Interviewer: The target is a DUF4440 domain-containing protein from a Candidatus Melainabacteria bacterium: MDTTTVQYEIQVLEDKLVEAELRPDPNFFQTYLDDNAIMVNEGNAAMMKDKVVAAHQPGAGPKFTRVEMFDMQIIDHGTAAVVVCNGEYEMPGKTHKLKFTRTWVKKPEGWRIVSGTVA

The starting design is a 68-residue minibinder: MREEEKEELRKEAEEVKELYDNPNVEIEYDETEDRASYSFYNPNSDEPSLIITFDYGGGIRYRFFDLF

Predicted complex (target, then binder):
């Protein structure tokens, strides 16, 4: 089955997201999170865009030695795409497995993440 | 929570603290729920970056707040 244009575009952006989580890189999140994007986790805490960007400044967050996403499904809805994947975040001596959803919407300025979950 | 479980969580939290650059760290014990947690905050943030928790029957669990 051929990869759609949406799936290709979103895969490229998802690869950049992985690098931005690892470095970390606040500029990816400043650009690609919608201004009204919201993250929901199992504790029901919501983190808005400005907090996510701040959390990815140099020196912020725990240092990860490796970030990978796998088992990724990108569901093409035309001007929207839904991503479901597993993530693996490595710290010295510890590896954390997480499950993600992300919803991308194509805006006039390009694709933007509008919501996501982590578990 | 038994004292050895509290010590296990504390040691885990000290290791996690070393992965941050100057974090604020808060601890909470909830004897009613048989739960304890350490919350890690980046400097100048009023929201947690990470919470690690020891739950009844569950061991140590990580909850990340700033990953997308």

Where do they meet?

Designer: The binder's L19 and Y20, on its first helix, lie against a target loop around P62. Its fourth strand brings Y62 and F64 to the target's K94 and H96, and its tail, ending in L67 and F68, reaches a largely hydrophobic patch including the target's M39, Y89 and F100. All structures and outcomes here come from prediction, so real binding may differ.

Interviewer: Would changing the binder's S to I at position 49 help or hurt?

Designer: Hurt, badly, in the prediction. S49, on the third strand, only grazes the target's G61 and P62. Isoleucine grazes A60 instead, and the binder's Y62 loses the target's K94. A larger hydrophobic group may fit poorly beside this loop. The starting design remains the current lead.

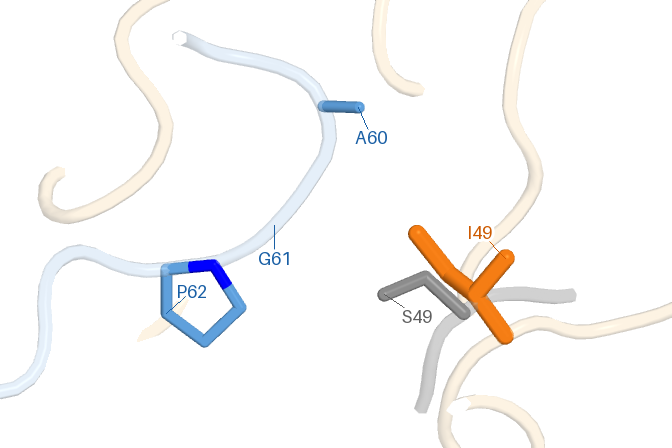
S to I at position 49 beside target A60, G61 and P62, with the old side chain gray, the new one orange and target residues blue. Only one of the repeated predictions is pictured each time, with dashes for its possible hydrogen bonds; the text follows the consensus of the predictions, so the two can differ.

Interviewer: Which direction does binding move with R to I at position 61, Y to R at 62 and R to N at 63?

Designer: Sharply downward, by prediction. On the fourth strand, Y62 had rested against the target's K94 and H96, R63 had hydrogen-bonded to its N41, and R61 had brushed its E42. The variant has no reliable placement, so I can't single out a cause.

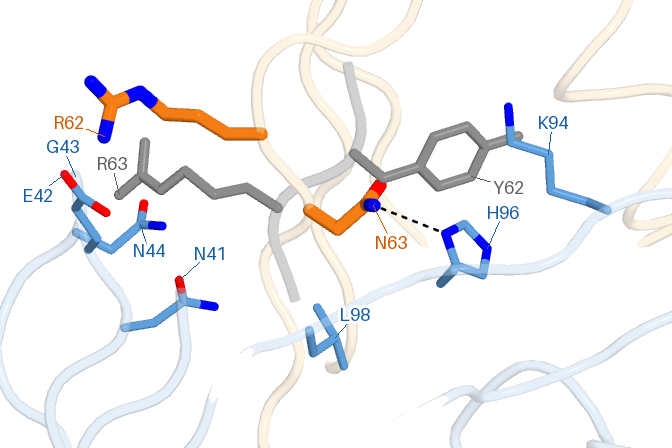
R to N at position 63 and Y to R at 62, with target N41, E42, K94 and H96.

Interviewer: What does D to I at position 66 do to affinity?

Designer: It reduces predicted affinity. Both side chains at this tail position touch the target's A55, and the backbone hydrogen bond to its H56 survives. The contacts don't explain the decline, and the change is dropped.

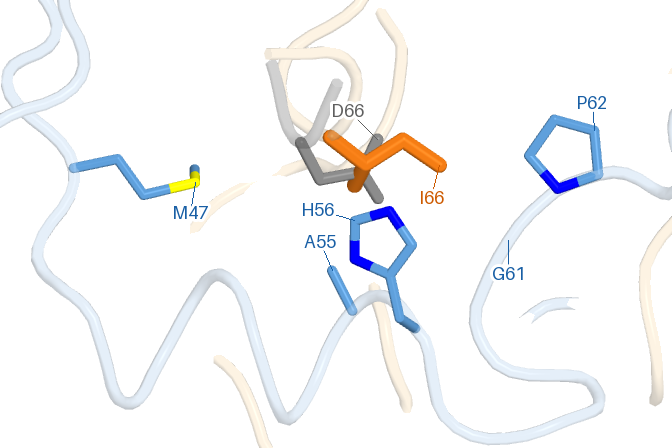
D to I at position 66, near target A55 and H56.

Interviewer: Would L to K at position 19, F to M at 65 and L to M at 67 help or hurt?

Designer: They are predicted to hurt a great deal. Both tail methionines add contacts, M65 with the target's N44 and M67 with its L98. But K19 loses the target's P92 and brings a charge beside its nonpolar P62 and M91. That mismatch may contribute, though this step doesn't isolate it.

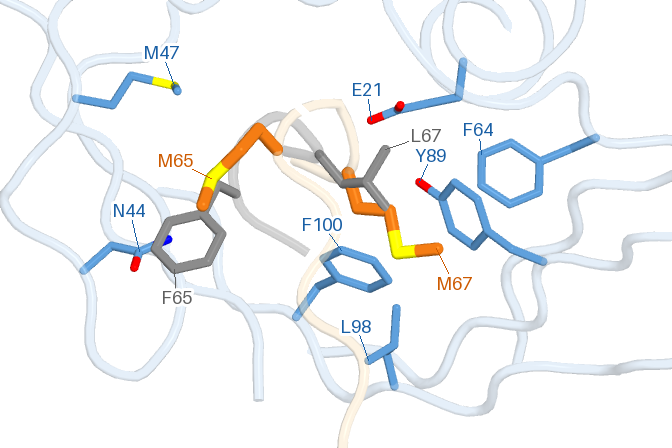
L to M at position 67 and F to M at 65, with target N44, M47, Y89, L98 and F100.

Interviewer: Where does binding go with F to V at position 68?

Designer: Upward, in the model. This last residue keeps its backbone hydrogen bonds to the target's E21 and R102. The ring had touched the target's L33, M39, V52 and I113, while valine sits against F29 and M39. A compact hydrophobic group may let the tail settle more comfortably. This becomes the current lead.

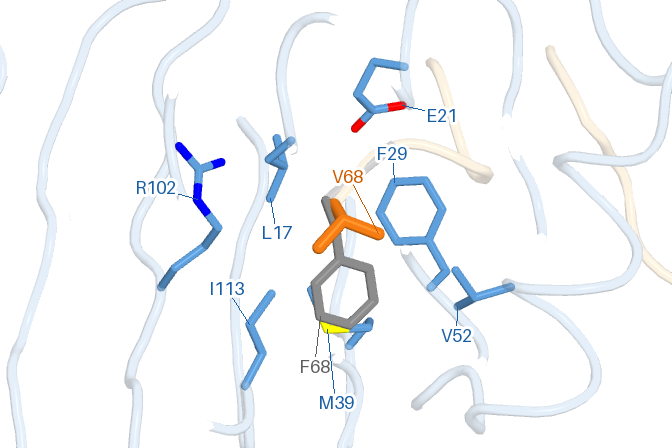
F to V at position 68, among target E21, F29, M39 and R102.

Interviewer: What does L to S at position 67 do to affinity?

Designer: It lowers the expected affinity steeply. Leucine lies against the target's E21, Y89 and F100. Serine still reaches the two aromatic rings but loses E21. A small polar group probably covers those rings poorly, so leucine stays.

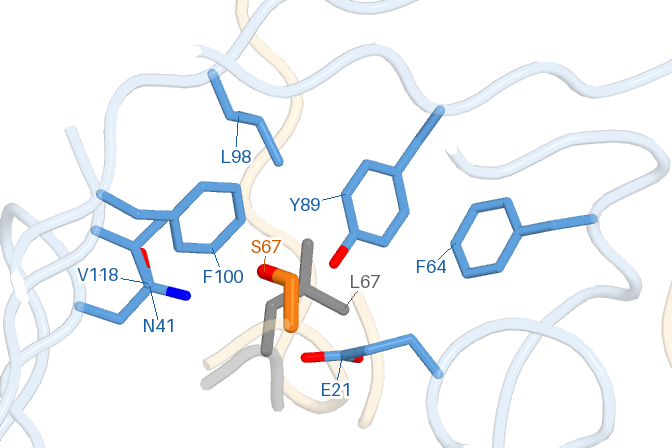
L to S at position 67, near target E21, Y89 and F100.

Interviewer: Does E to D at position 47 help or hurt?

Designer: Neither, really, according to the prediction. The loop glutamate touches the target's K51, and the shorter aspartate adds a salt bridge to it. Exposed charge pairs often gain little because water competes for them, which may apply here. The current lead keeps E47.

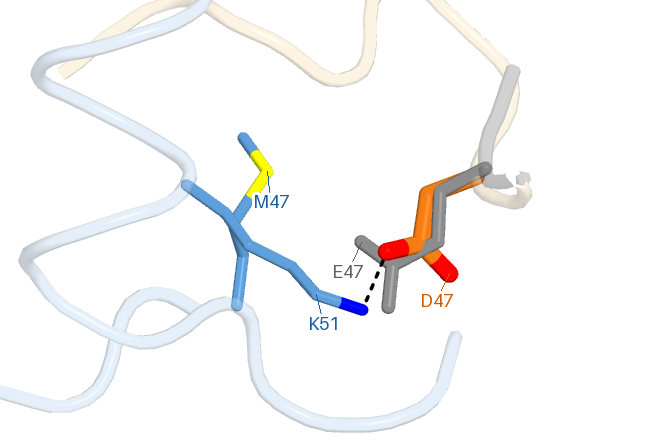
E to D at position 47, near target M47 and K51.

Interviewer: Which way does binding move with Y to F at position 20?

Designer: Downward, as modelled. Removing the hydroxyl leaves the ring against the target's G61 and P62, and adds A60. Nearby, the binder's N22 replaces D21 against the target's G59, and the binder's N42 loses its hydrogen bond to G61. Tyrosine is favored, though no contact specific to its hydroxyl explains why.

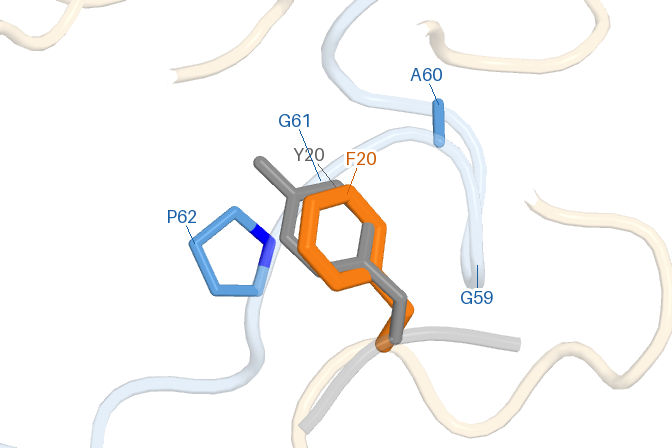
Y to F at position 20, along target G59, A60, G61 and P62.

Interviewer: What happens to affinity with L to Y at position 19?

Designer: Predicted affinity falls. Tyrosine keeps the backbone hydrogen bond to the target's K63 and the contacts with its M91 and P92, but loses P62. The ring may be too bulky to nestle where leucine does.

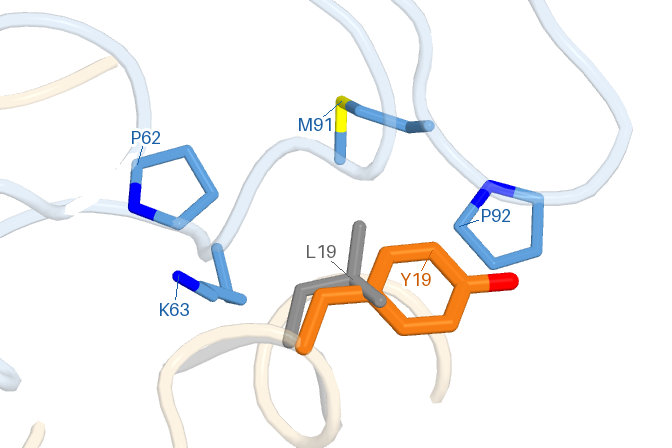
L to Y at position 19, with target P62, K63, M91 and P92.

Interviewer: Would E to K at position 12, L to M at 50 and D to Y at 66 help or hurt?

Designer: Neither, as computed. Reversing the charge on the first helix removes E12's salt bridge to the target's K94. Meanwhile M50, on the third strand, reaches the target's P62, and Y66 touches its H56 as well as A55. Gains and losses may cancel. The current lead is unchanged.

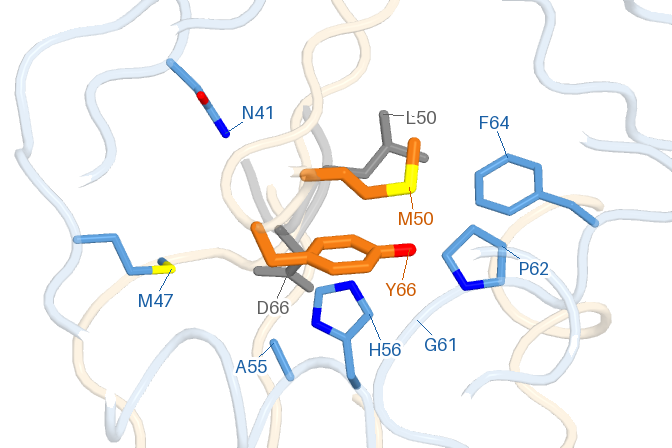
D to Y at position 66 and L to M at 50, with target A55, H56 and P62.

Interviewer: Where does binding go with E to D at position 15, L to K at 19 and F to E at 65?

Designer: Far downward, in the prediction. D15 loses a faint contact with the target's K94, and E65 hydrogen-bonds to its N44. K19 retains only the target's P92, losing P62, M91 and the backbone bond to K63. Lysine there is again a suspect, but again it isn't the only change.

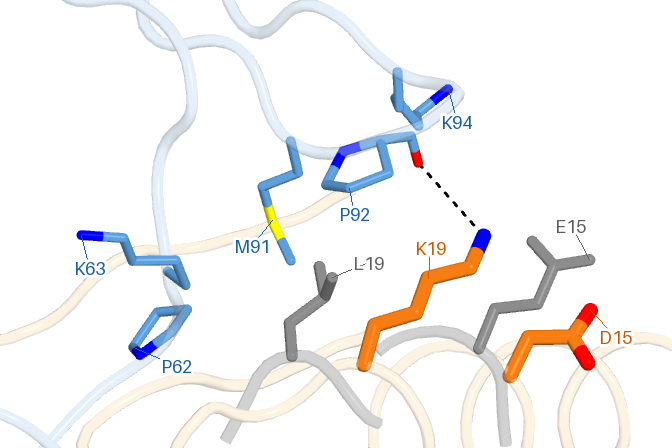
L to K at position 19 and E to D at 15, with target P62, K63, M91, P92 and K94.

Interviewer: What does Y to F at position 62 do to affinity?

Designer: It cuts predicted affinity sharply. Both rings touch the target's M91, K94 and H96. The hydroxyl may suit the polar lysine and histidine, but these contacts don't account for so large an effect. Tyrosine stays.

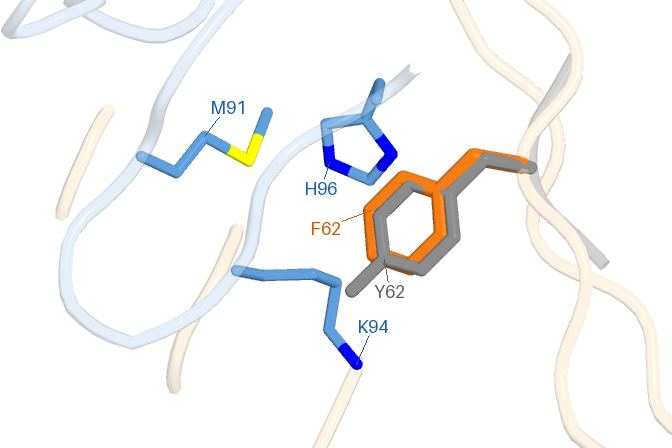
Y to F at position 62, against target M91, K94 and H96.

Interviewer: Do E to G at position 15, L to Q at 50 and Y to E at 62 help or hurt?

Designer: They hurt severely in the model, which finds no dependable binding arrangement. E15 and L50 had only skimmed the target, whereas Y62's ring had lain against its M91, K94 and H96. Losing that ring could matter, as could glycine loosening the helix.

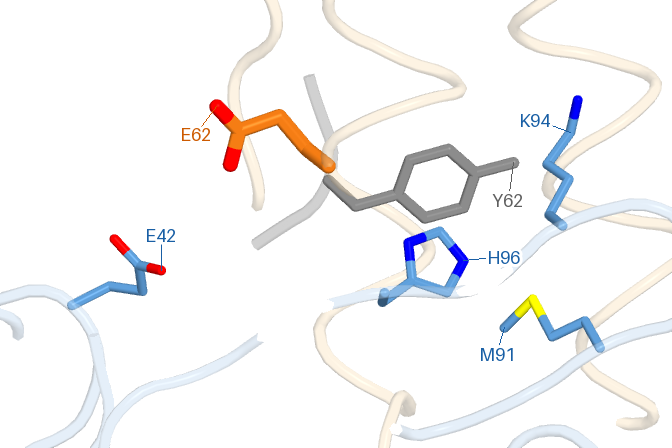
Y to E at position 62, with the variant laid onto the earlier design's pose near target M91, K94 and H96.

Interviewer: Which direction does binding move with S to R at position 49?

Designer: Steeply downward, by prediction. Arginine extends to the target's A55, and the binder's D46 loses its salt bridge to the target's K51. Taken with the isoleucine result, this suggests that position 49 has little room for bulk.

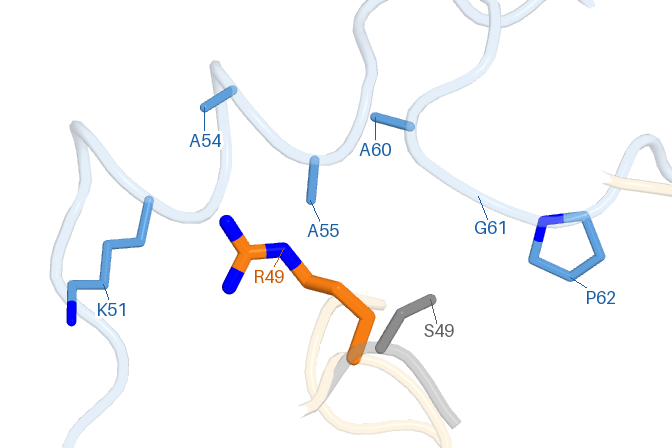
S to R at position 49, near target K51, A55 and A60.

Interviewer: What do M to G at position 1, S to T at 49 and D to H at 66 do to affinity?

Designer: They raise predicted affinity, giving a new current lead. Position 1 has no lasting target contact either way. T49, still small and polar, brushes the target's A55 and A60. H66 touches the target's H56 as well as A55, so its ring may fit better, though no change can claim the credit alone. The binder's N22 also replaces D21 against the target's G59, a shift seen in poorer variants too.

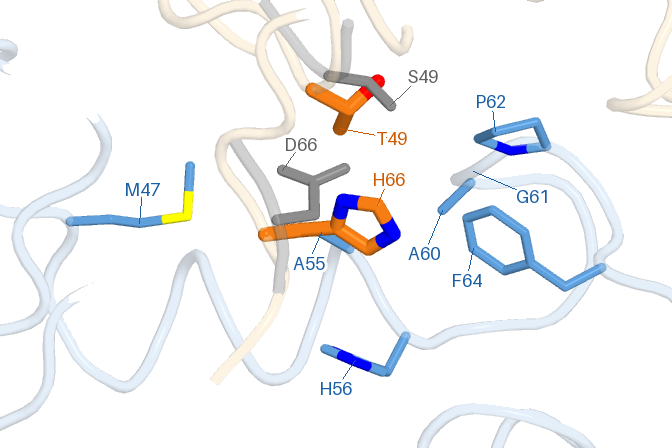
D to H at position 66 and S to T at 49, with target A55, H56 and A60.

Interviewer: Would R to E at position 63 help or hurt?

Designer: Neither, as modelled. In the current lead, R63 forms a salt bridge with the target's E42. Glutamate puts like charges together, yet the design fares about the same, so that bridge probably contributes little. R63 is kept.

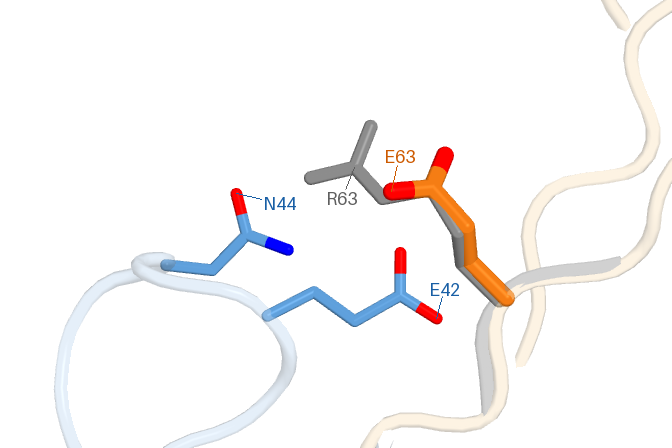
R to E at position 63, near target E42 and N44.

Interviewer: Which way does binding go with Y to N at position 20, F to Q at 65 and H to Y at 66?

Designer: Well downward, a large predicted loss. Y66 spreads across the target's M47, K51, V52 and A55, and Q65 makes a backbone hydrogen bond to its N41. But N20 only skims the loop that tyrosine had covered, and the binder's L19 loses its backbone bond to the target's K63. A loosened hold on that loop is plausible, though not isolated.

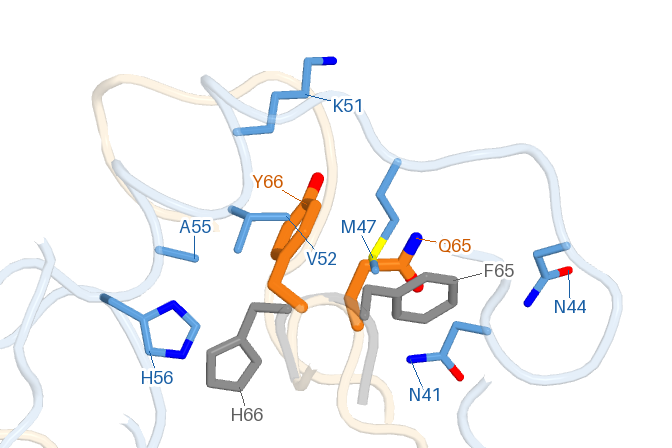
H to Y at position 66 and F to Q at 65, with target N41, M47, K51, V52 and A55.

Interviewer: What do L to A at position 19, V to I at 25 and I to V at 27 do to affinity?

Designer: They leave the expected affinity about where it is. A19 gives up the target's P62, M91 and P92 but keeps the backbone bond to K63. I25, in a loop, grazes the target's G59 and A60, and position 27 stays out of contact. Leucine's contacts thus seem dispensable here, so tyrosine's earlier cost more likely reflects bulk. The current lead stands.

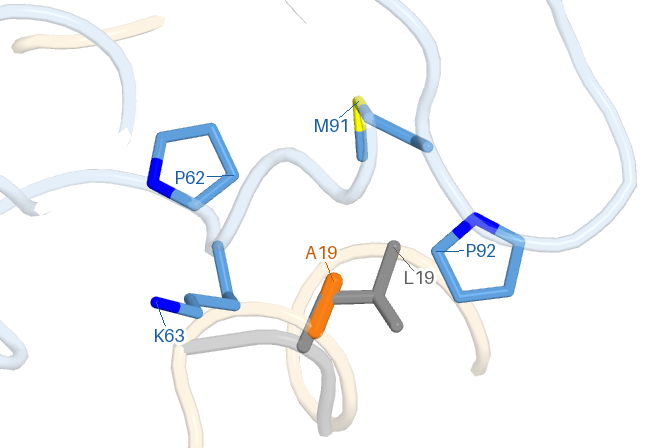
L to A at position 19, with target P62, K63, M91 and P92.

Interviewer: Which design is best overall?

Designer: The one carrying G1, T49, H66 and V68, predicted to bind better than the start: GREEEKEELRKEAEEVKELYDNPNVEIEYDETEDRASYSFYNPNSDEPTLIITFDYGGGIRYRFFHLV

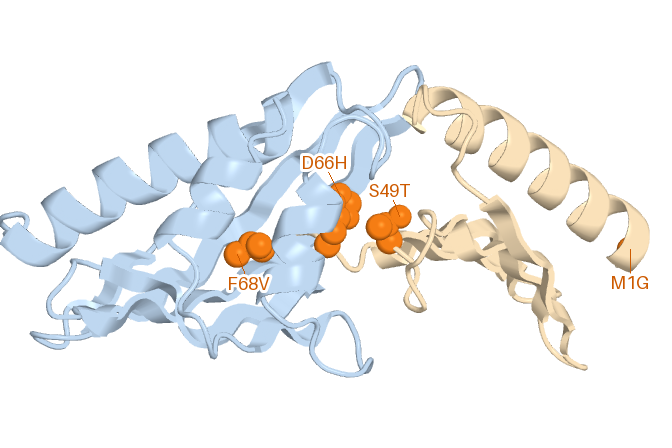
The final complex, with the target pale blue, the binder pale orange and side chains that differ from the start as orange spheres.

Interviewer: What does this target want from a binder?

Designer: The predictions favor tyrosine at binder position 20, against the target's A60 to P62, and at 62, against its M91, K94 and H96. Even phenylalanine falls short at both. Position 19 bonds to the target's K63 through its backbone and suits a modest nonpolar side chain. The binder's F64 also touches the target's F64, M91 and H96, but is never varied.

In the tail, they favor leucine at 67 near the target's Y89, and compact valine at 68 against its F29 and M39, with backbone bonds to its E21 and R102. Histidine at 66 and threonine at 49 are supported only as part of a combination. The individual salt bridges probed seem to matter less.

They argue against isoleucine or arginine at 49, isoleucine at 66, serine at 67, and tyrosine or possibly lysine at 19.